The target is a prolyl-tRNA synthetase associated domain-containing protein from Lactobacillales.

Target sequence: MDTTEYELAQLNKELMDTIRLLRIPYKIVEHPPATTTEEADAFIDGHQGVRTKNLFLTNKRKSAFFLIVMDDKKRLDIHHFKNLIGSQSRIKLTSSETAIKKMKLPPGLISIFGLPYNADKDVQVFFDQEILEEEYLTFHPNINTQTIFLKKADTLELIKHYGYDIQVIAL

Starting nanobody, numbered sequentially: EVQLVESGGGLVQAGGSLRLFCAASGFTVSKSHMAWLRQAPGKRREWVALILKKGTISYADSVKDRFTISRDNAKNTVSLQMNSLKPEDTAIYFCARIGVTDSGLWGQGTQVTVSS

Predicted starting complex, target first:
């Protein structure tokens, strides 16, 4: 347990070092872990930004991986996603073990910030079109006691900095 | 200027009680989400109790049913009643305002020491 918390603190530090090196403007709010949607909304109350969810999916053969960024309040229709990307294979959420192996982040903290750790470079990144209407997006910066606010444009540039293309879809 | 000042800490025997107080200035407690957190020696800070602007309250599992957060809007204060104290409750306790990015997020803290 203590080792895992230490590892997440290091991943948080590495992320923040990158953000500062790239001179990306950001805002951070510190808070307890949210246990309800009411709490999660309250922690960012009065700040401009939408909470995102980051879903990490794979096909049955585990030959392709998909990271989807969308509004936290929306629910993903996996069948719809499968059809949009033209996959003939069933698409499912990745296991905890696979998420950690591929992205170093546990499922509850998985996000675009895991992309630098994806050594195989086999993750495809998708944004829901609707979330791109927001000027500011929010994420957990590898720890669930902080919320980072980034401009949407800077978020997309950071993903490109990590070496990933971004596909926009209508979910 | 935003300021939070904690008080009420001290030395107490296991099983005893203490009441902590947080005096806030520069903002209105009733219009803010407020919390208590604590830090034991050599440990990371942990969140203990939360009171949202609308009055919704939640607690960490480790203190649930033993601690009670409350606020006094007329005095612009937040309190933490701590009952059935255990040695593992020994920590510096901080009052915090949630959802802000500025200095003054939490005060200097007040020491609570629970002897066995």
């Amino acid at each position: 347990m203590d080792t895992t918390e230490y590892e997440l603190a290091q991943l948080n530090k590495e992320l923040m070092d990158t953000i500062r090196l790239l001179r990306i403007p950001y805002k951070i709010v510190e808070h307890p872990p949210a246990t309800t949607t009411e709490e999660a909304d309250a922690f960012i109350d009065g700040h401009q930004g939408v909470r995102t969810k980051n879903l990490f999916l794979t096909n049955k053969r585990k030959s392709a991986f998909f990271l989807i960024v969308m509004d936290d309040k929306k629910r993903l229709d996996i069948h719809h996603f499968k059809n949009l990307i033209g996959s003939q294979s069933r698409i499912k959420l990745t296991s905890s073990e696979t998420a950690i192996k591929k992205m170093k982040l546990p499922p509850g903290l998985i996000s675009i910030f895991g992309l630098p750790y994806n050594a195989d470079k086999d993750v495809q990144v998708f944004f829901d079109q609707e979330i791109l209407e927001e000027e500011y997006l929010t994420f957990h910066p590898n720890i669930n006691t902080q919320t980072i606010f980034l401009k949407k444009a800077d978020t997309l540039e950071l993903i490109k900095h990590y070496g990933y293309d971004i596909q926009v879809i209508a979910l | 200027e935003v300021q939070l000042v904690e008080s009420g800490g001290g030395l107490v025997q296991a099983g005893g009680s203490l009441r902590l107080f947080c005096a806030a200035s520069g903002f209105t407690v009733s219009k803010s989400h407020m919390a208590w957190l604590r830090q034991a020696p050599g440990k990371r800070r942990e969140w203990v109790a939360l009171i949202l602007k609308k009055g919704t309250i939640s607690y960490a599992d480790s203190v649930k049913d033993r601690f009670t957060i409350s606020r006094d809007n007329a005095k612009n204060t937040v309190s933490l009643q701590m009952n059935s104290l255990k040695p593992e409750d020994t920590a510096i306790y901080f009052c915090a305002r949630i959802g802000v990015t500025d200095s003054g997020l939490w005060g200097q803290g007040t020491q609570v020491t629970v002897s066995s």

All structures and binding outcomes here are computed predictions, with no measurements behind them.

## Mutant 1: positions 101 and 102

Two CDR3 substitutions came together, Thr101 to Pro and Asp102 to Thr. Thr101 had rested against the target's Lys27 and Val29, while Asp102 had no stable partner. The mutant underperformed the starting design in silico and was dropped. Pro101 left those strand residues and only grazed the target's His47, and Thr102 found no partner. Proline's rigid backbone may have redirected the loop.

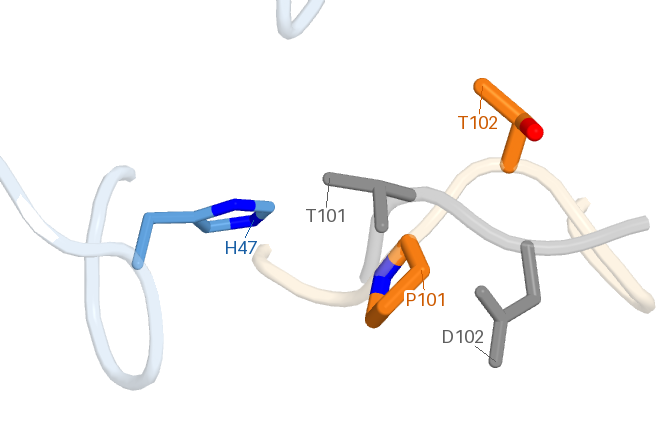
Thr101 to Pro and Asp102 to Thr near His47, with old side chains gray, new ones orange and target residues blue. Only one of the repeated predictions is pictured each time, with dashes for its possible hydrogen bonds; the description keeps to bonds found in a majority of the models.

## Mutant 2: position 101

Thr101, beside the target's Lys27 and Val29, was changed to Phe. This was predicted to boost binding, and the mutant became the working design. Phe101 kept both contacts and also reached the target's His47 and Phe149. The broad ring probably covered nonpolar surface that threonine was too short to span.

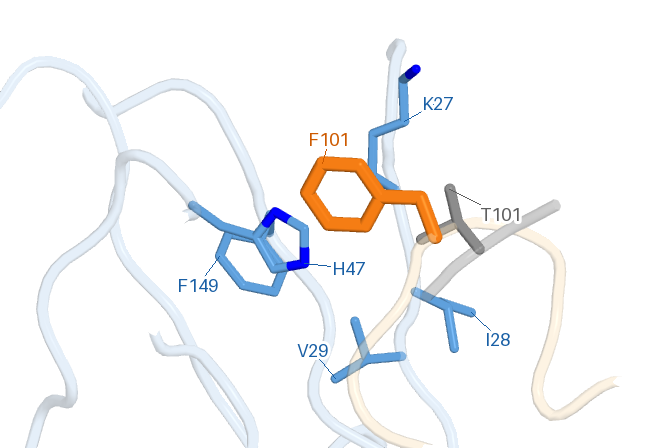
Thr101 to Phe, with target Lys27, Ile28, Val29, His47 and Phe149.

## Mutant 3: positions 56, 98 and 99

This mutant combined Thr56 to Ser in CDR2 with Ile98 to Leu and Gly99 to Ala in CDR3. Thr56 had touched and hydrogen-bonded to the target's Glu38, Ile98 had lain against its Pro32 and Phe43, and Gly99's backbone had bonded to its His47. The trio scored above the working design and replaced it.

Ser56 and Ala99 preserved the hydrogen bonds, Leu98 kept Phe43 but not Pro32, and Ala99 added contact with Phe43. Nearby, the binder's His33 lost a hydrogen bond to target Ala42 but settled against target Asp45. Alanine's methyl may have filled a small gap, although no single substitution could be credited.

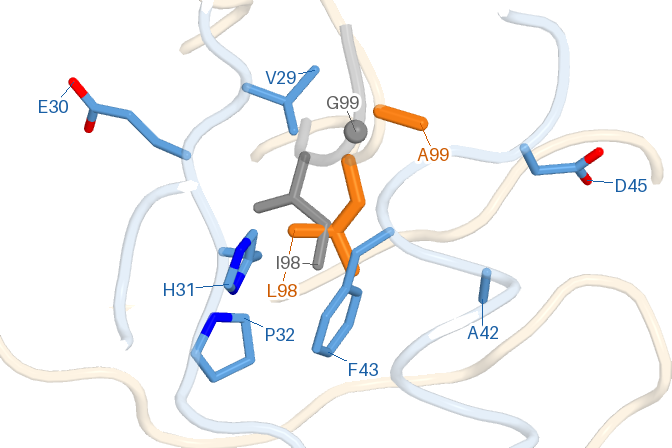
Gly99 to Ala and Ile98 to Leu, with target Pro32, Phe43 and their neighbours.

## Mutant 4: position 103

Ser103, a CDR3 residue with no lasting target contact, became Ala. The predicted effect was neutral, so the working design kept serine. Alanine made no lasting contact either, suggesting that the hydroxyl mattered little.

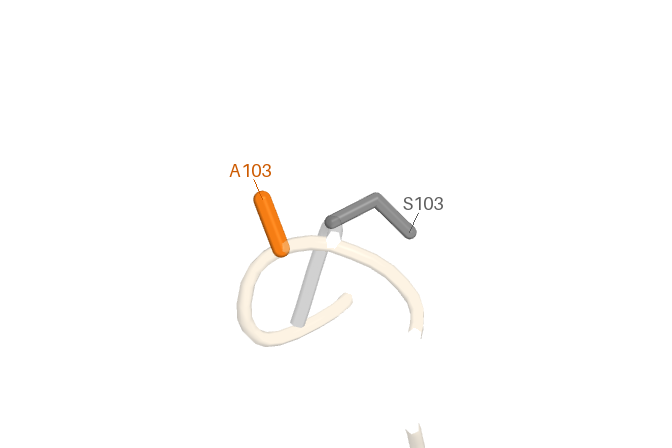
Ser103 to Ala, with no target residue close enough to draw.

## Mutant 5: positions 52 and 56

In CDR2, Leu52 to Tyr accompanied Ser56 to Thr. Leu52 had nestled against the target's helical Glu38, Glu39 and Ala42, and Ser56 had bonded to Glu38. The pair was predicted to diminish binding sharply and was discarded. No reliable binding pose emerged. Since earlier designs had accommodated Thr56, crowding of the helix by tyrosine was the likelier cause.

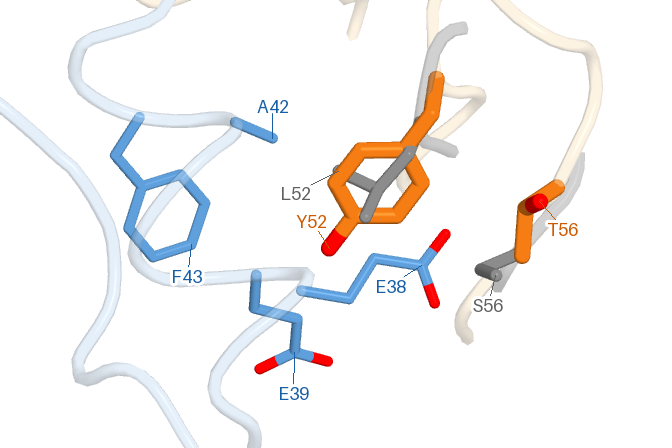
Leu52 to Tyr and Ser56 to Thr, with target Glu38, Glu39, Ala42 and Phe43.

## Mutant 6: position 98

Leu98, which leaned on the target's Phe43, was replaced by Glu. The mutant scored far below the working design and could not be placed with confidence. Burying a carboxylate against an aromatic ring, on an already acidic surface, was probably costly.

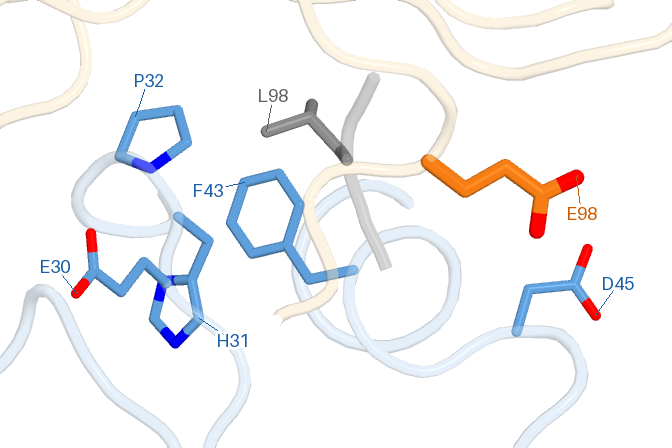
Leu98 to Glu, with target Glu30, His31, Pro32, Phe43 and Asp45.

## Mutant 7: positions 99 and 102

Ala99 to Gly was paired with Asp102 to Tyr. Ala99 had contacted the target's Phe43 and His47, and Asp102 had by now formed a backbone hydrogen bond with its Ile28. The predicted effect was strongly negative, and neither substitution was kept. Gly99 held the His47 bond but lost Phe43, while Tyr102 merely brushed Ile28. Either loss could have loosened CDR3.

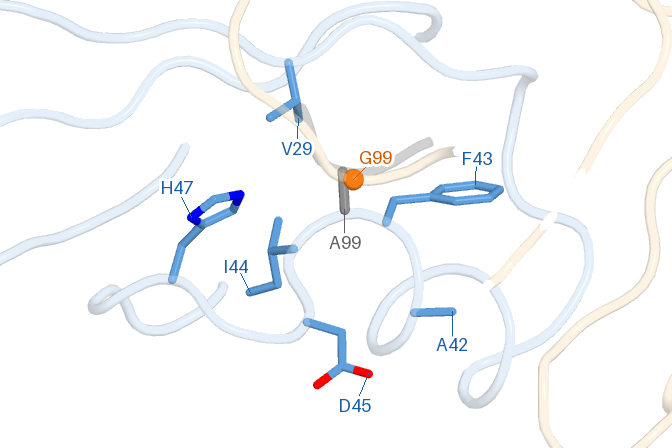
Ala99 to Gly, with target Phe43, His47 and their neighbours.

## Mutant 8: positions 53, 56 and 98

The substitutions were Lys53 to Glu, Ser56 to Gly and Leu98 to Glu. The old residues had supplied, respectively, a salt bridge to the target's Asp45, a hydrogen bond to its Glu38 and contact with its Phe43. The combination was expected to hurt badly and was set aside. Its pose was uncertain. Glu53 might have repelled Asp45, but Glu98 alone had already produced such a drop.

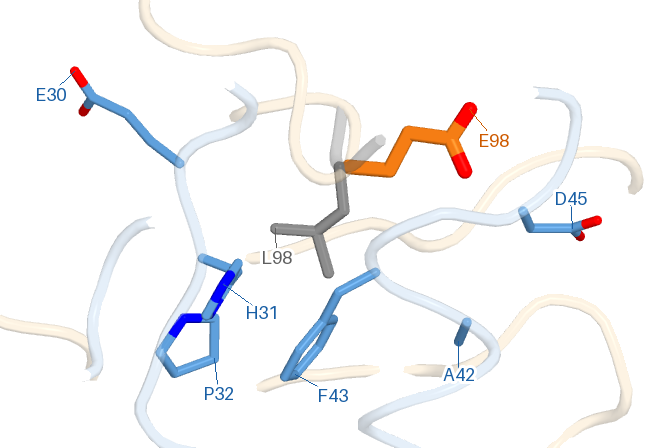
Leu98 to Glu laid onto the earlier pose, near target Pro32, Phe43 and Asp45.

## Mutant 9: positions 58 and 99

Ser58 to Lys in CDR2 came with Ala99 to Tyr. Ser58 had hydrogen-bonded to the target's Glu39, and Ala99 had sat by its Phe43 and His47. In silico, the mutant underperformed by a wide margin, leaving the working design in place. No dependable complex formed. Tyrosine may have overfilled alanine's niche, though lysine could also have contributed.

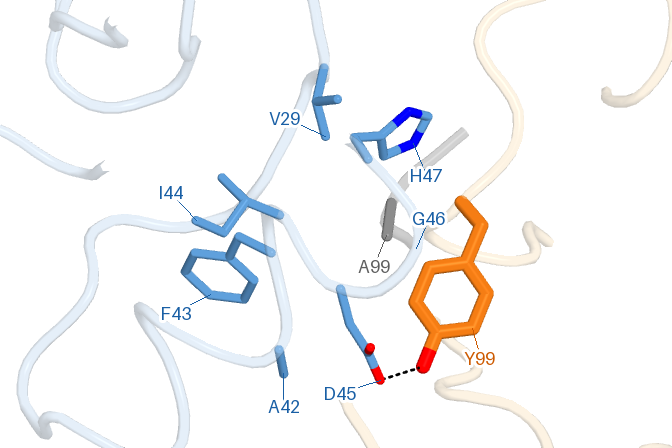
Ala99 to Tyr, with target Ala42, Phe43, His47 and their neighbours.

## Mutant 10: position 58

Ser58, the partner of the target's Glu39, became Asn. The mutant scored about level with the working design and was not adopted. Asn58 bonded to both Glu39 and Thr35 on the target. The added bond may simply have replaced one with water, bringing no net gain.

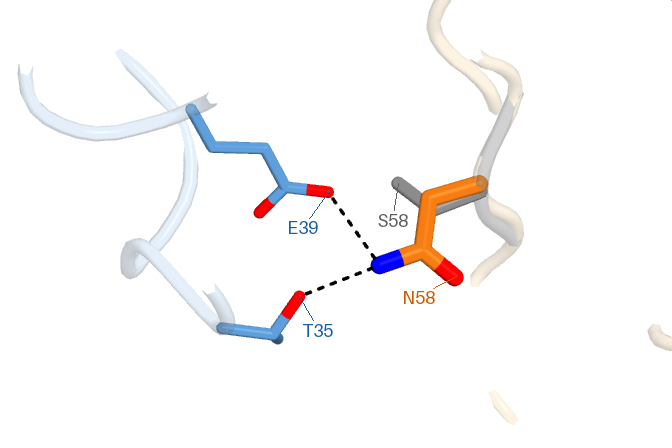
Ser58 to Asn, with target Thr35 and Glu39.

## Mutant 11: positions 33 and 99

His33 to Leu in CDR1 was joined by Ala99 to Val. His33 had touched the target's Ala42 and hydrogen-bonded to its Asp45, while Ala99 had met its Phe43 and His47. These changes were predicted to diminish binding greatly and were rejected. The modelled pose was unreliable. Leucine could not supply histidine's hydrogen bond, and branched valine may have been too wide.

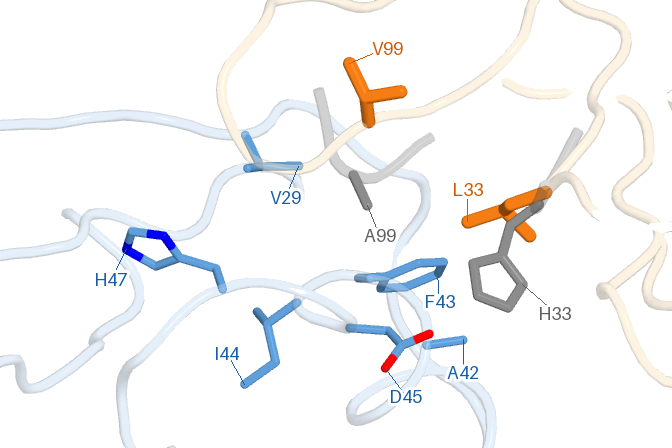
Ala99 to Val and His33 to Leu, near target Ala42, Phe43, Asp45 and His47.

## Mutant 12: position 99

Ala99, tucked beside the target's Phe43 and His47, was changed to Glu. The predicted effect was heavily negative, so alanine stayed. There was no trustworthy pose. Glutamate probably brought too much bulk, along with a negative charge near the target's Asp45.

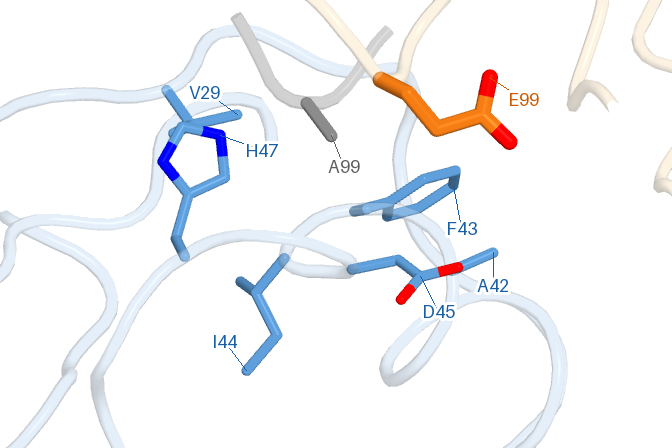
Ala99 to Glu, with target Phe43, Asp45, His47 and their neighbours.

## Mutant 13: position 101

Phe101 to Thr restored the starting residue, replacing a ring that spanned the target's Lys27, Val29, His47 and Phe149. The mutant scored far below the working design and was abandoned. Thr101 only skimmed His47. The binder's Ala99 also lost target Phe43, and its Asp102 lost target Ile28, suggesting that the ring had steadied the whole loop.

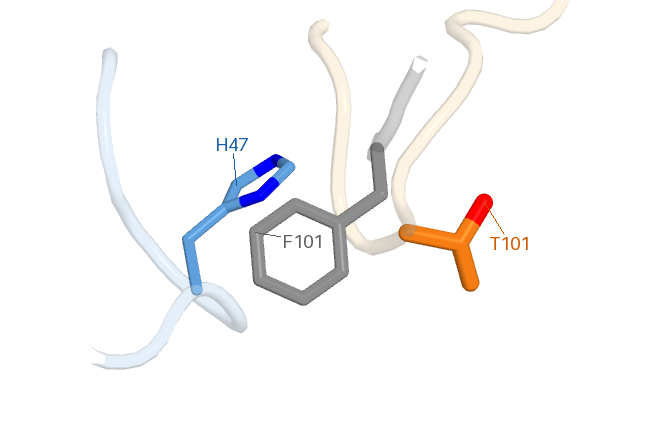
Phe101 to Thr near target His47, with the old binder laid onto the new pose.

## Mutant 14: positions 50 and 58

Leu50 to Ile and Ser58 to Gly were combined in CDR2. Leu50 had contacted the target's Pro32 and Phe43, and Ser58 had bonded to its Glu39. The mutant outperformed the working design in silico and took its place. Ile50 kept both contacts and added Glu39, which Gly58 scarcely reached. The bond between binder Asp102 and target Ile28 also disappeared. A closer fit against the helix may have outweighed the lost hydrogen bonds, but neither substitution was tested alone.

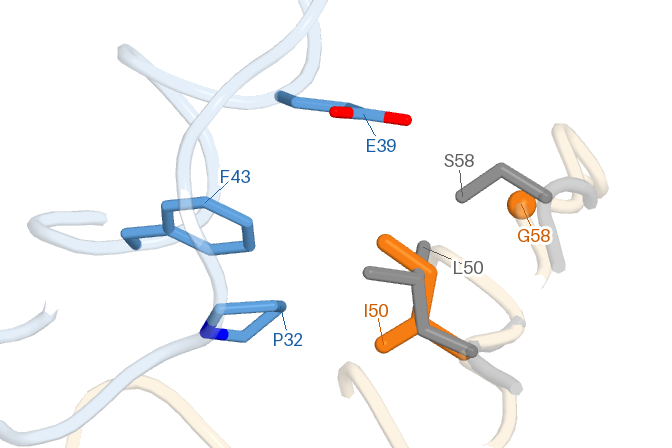
Leu50 to Ile and Ser58 to Gly, with target Pro32, Glu39 and Phe43.

## Mutant 15: positions 54 and 99

Lys54 to Pro in CDR2 accompanied Ala99 to Thr. Lys54 had only grazed the target's Glu38, whereas Ala99 had engaged its Phe43 and His47. The pair was expected to hurt severely and was not retained. No convincing pose was found. Threonine fitted the pattern of larger residues faring poorly at 99, though proline might also have distorted CDR2.

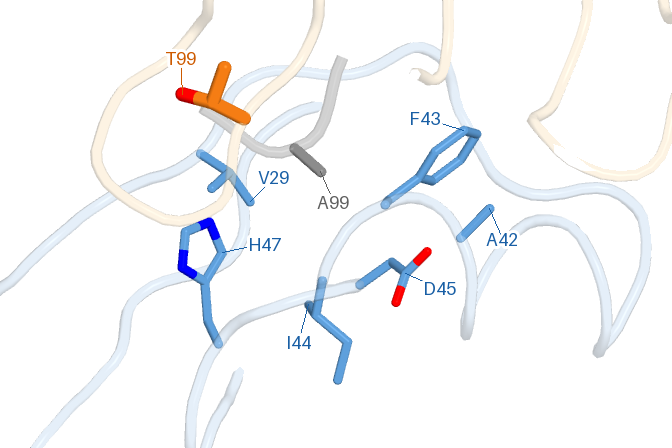
Ala99 to Thr laid onto the earlier pose, near target Phe43 and His47.

## Mutant 16: positions 56 and 98

Ser56 to Tyr was made alongside Leu98 to His. Ser56 had bonded to the target's Glu38, and Leu98 had rested on its His31 and Phe43. The mutant fell far short in silico, and the working design stood. Its placement was unresolved. Tyrosine may have crowded Glu38, or polar histidine may have suited the Phe43 patch poorly.

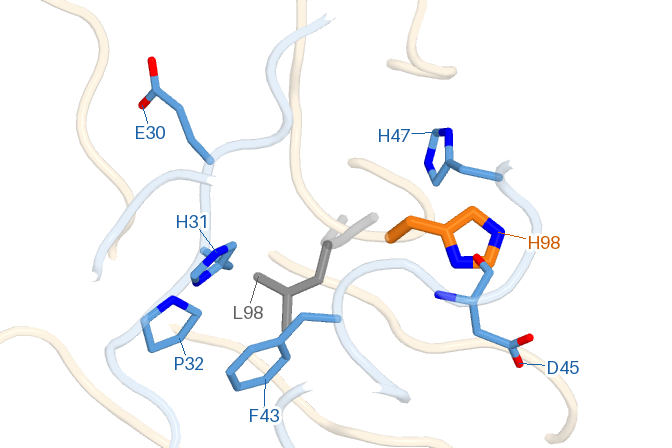
Leu98 to His, with target His31, Phe43 and their neighbours.

## The final design

Mutant 14 was the best overall, scoring far above the start with a confidently predicted interface. It carried Leu50 to Ile, Thr56 to Ser, Ser58 to Gly, Ile98 to Leu, Gly99 to Ala and Thr101 to Phe.

Final sequence: EVQLVESGGGLVQAGGSLRLFCAASGFTVSKSHMAWLRQAPGKRREWVAIILKKGSIGYADSVKDRFTISRDNAKNTVSLQMNSLKPEDTAIYFCARLAVFDSGLWGQGTQVTVSS

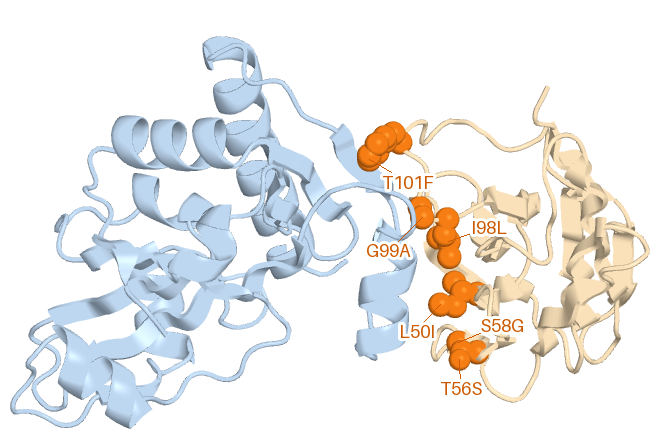
The final complex, target pale blue and binder pale orange, with substituted side chains as orange spheres.

The predictions favored a snug nonpolar cluster around the target's Phe43, built from the binder's Ile50, Leu98 and Ala99, with Leu52 along the same helix. The clearest individual gain came from an aromatic ring at binder position 101, covering target Lys27, Val29, His47 and Phe149.

Around this core, the favored design met the target's acidic residues with polar or positive partners: His33 and Lys53 for Asp45, Ser56 for Glu38, and Arg44 for Glu5. Its framework Trp47 lay along target Glu30 to Pro32. Neither Arg44 nor Trp47 was varied, and binder positions 58 and 103 tolerated some change.

The predictions argued against glutamate at binder position 98 or 99 and against giving up the ring at 101. With less certainty, because other substitutions usually came along, they also disfavored anything larger than alanine at 99 and bulky rings at 52 or 56.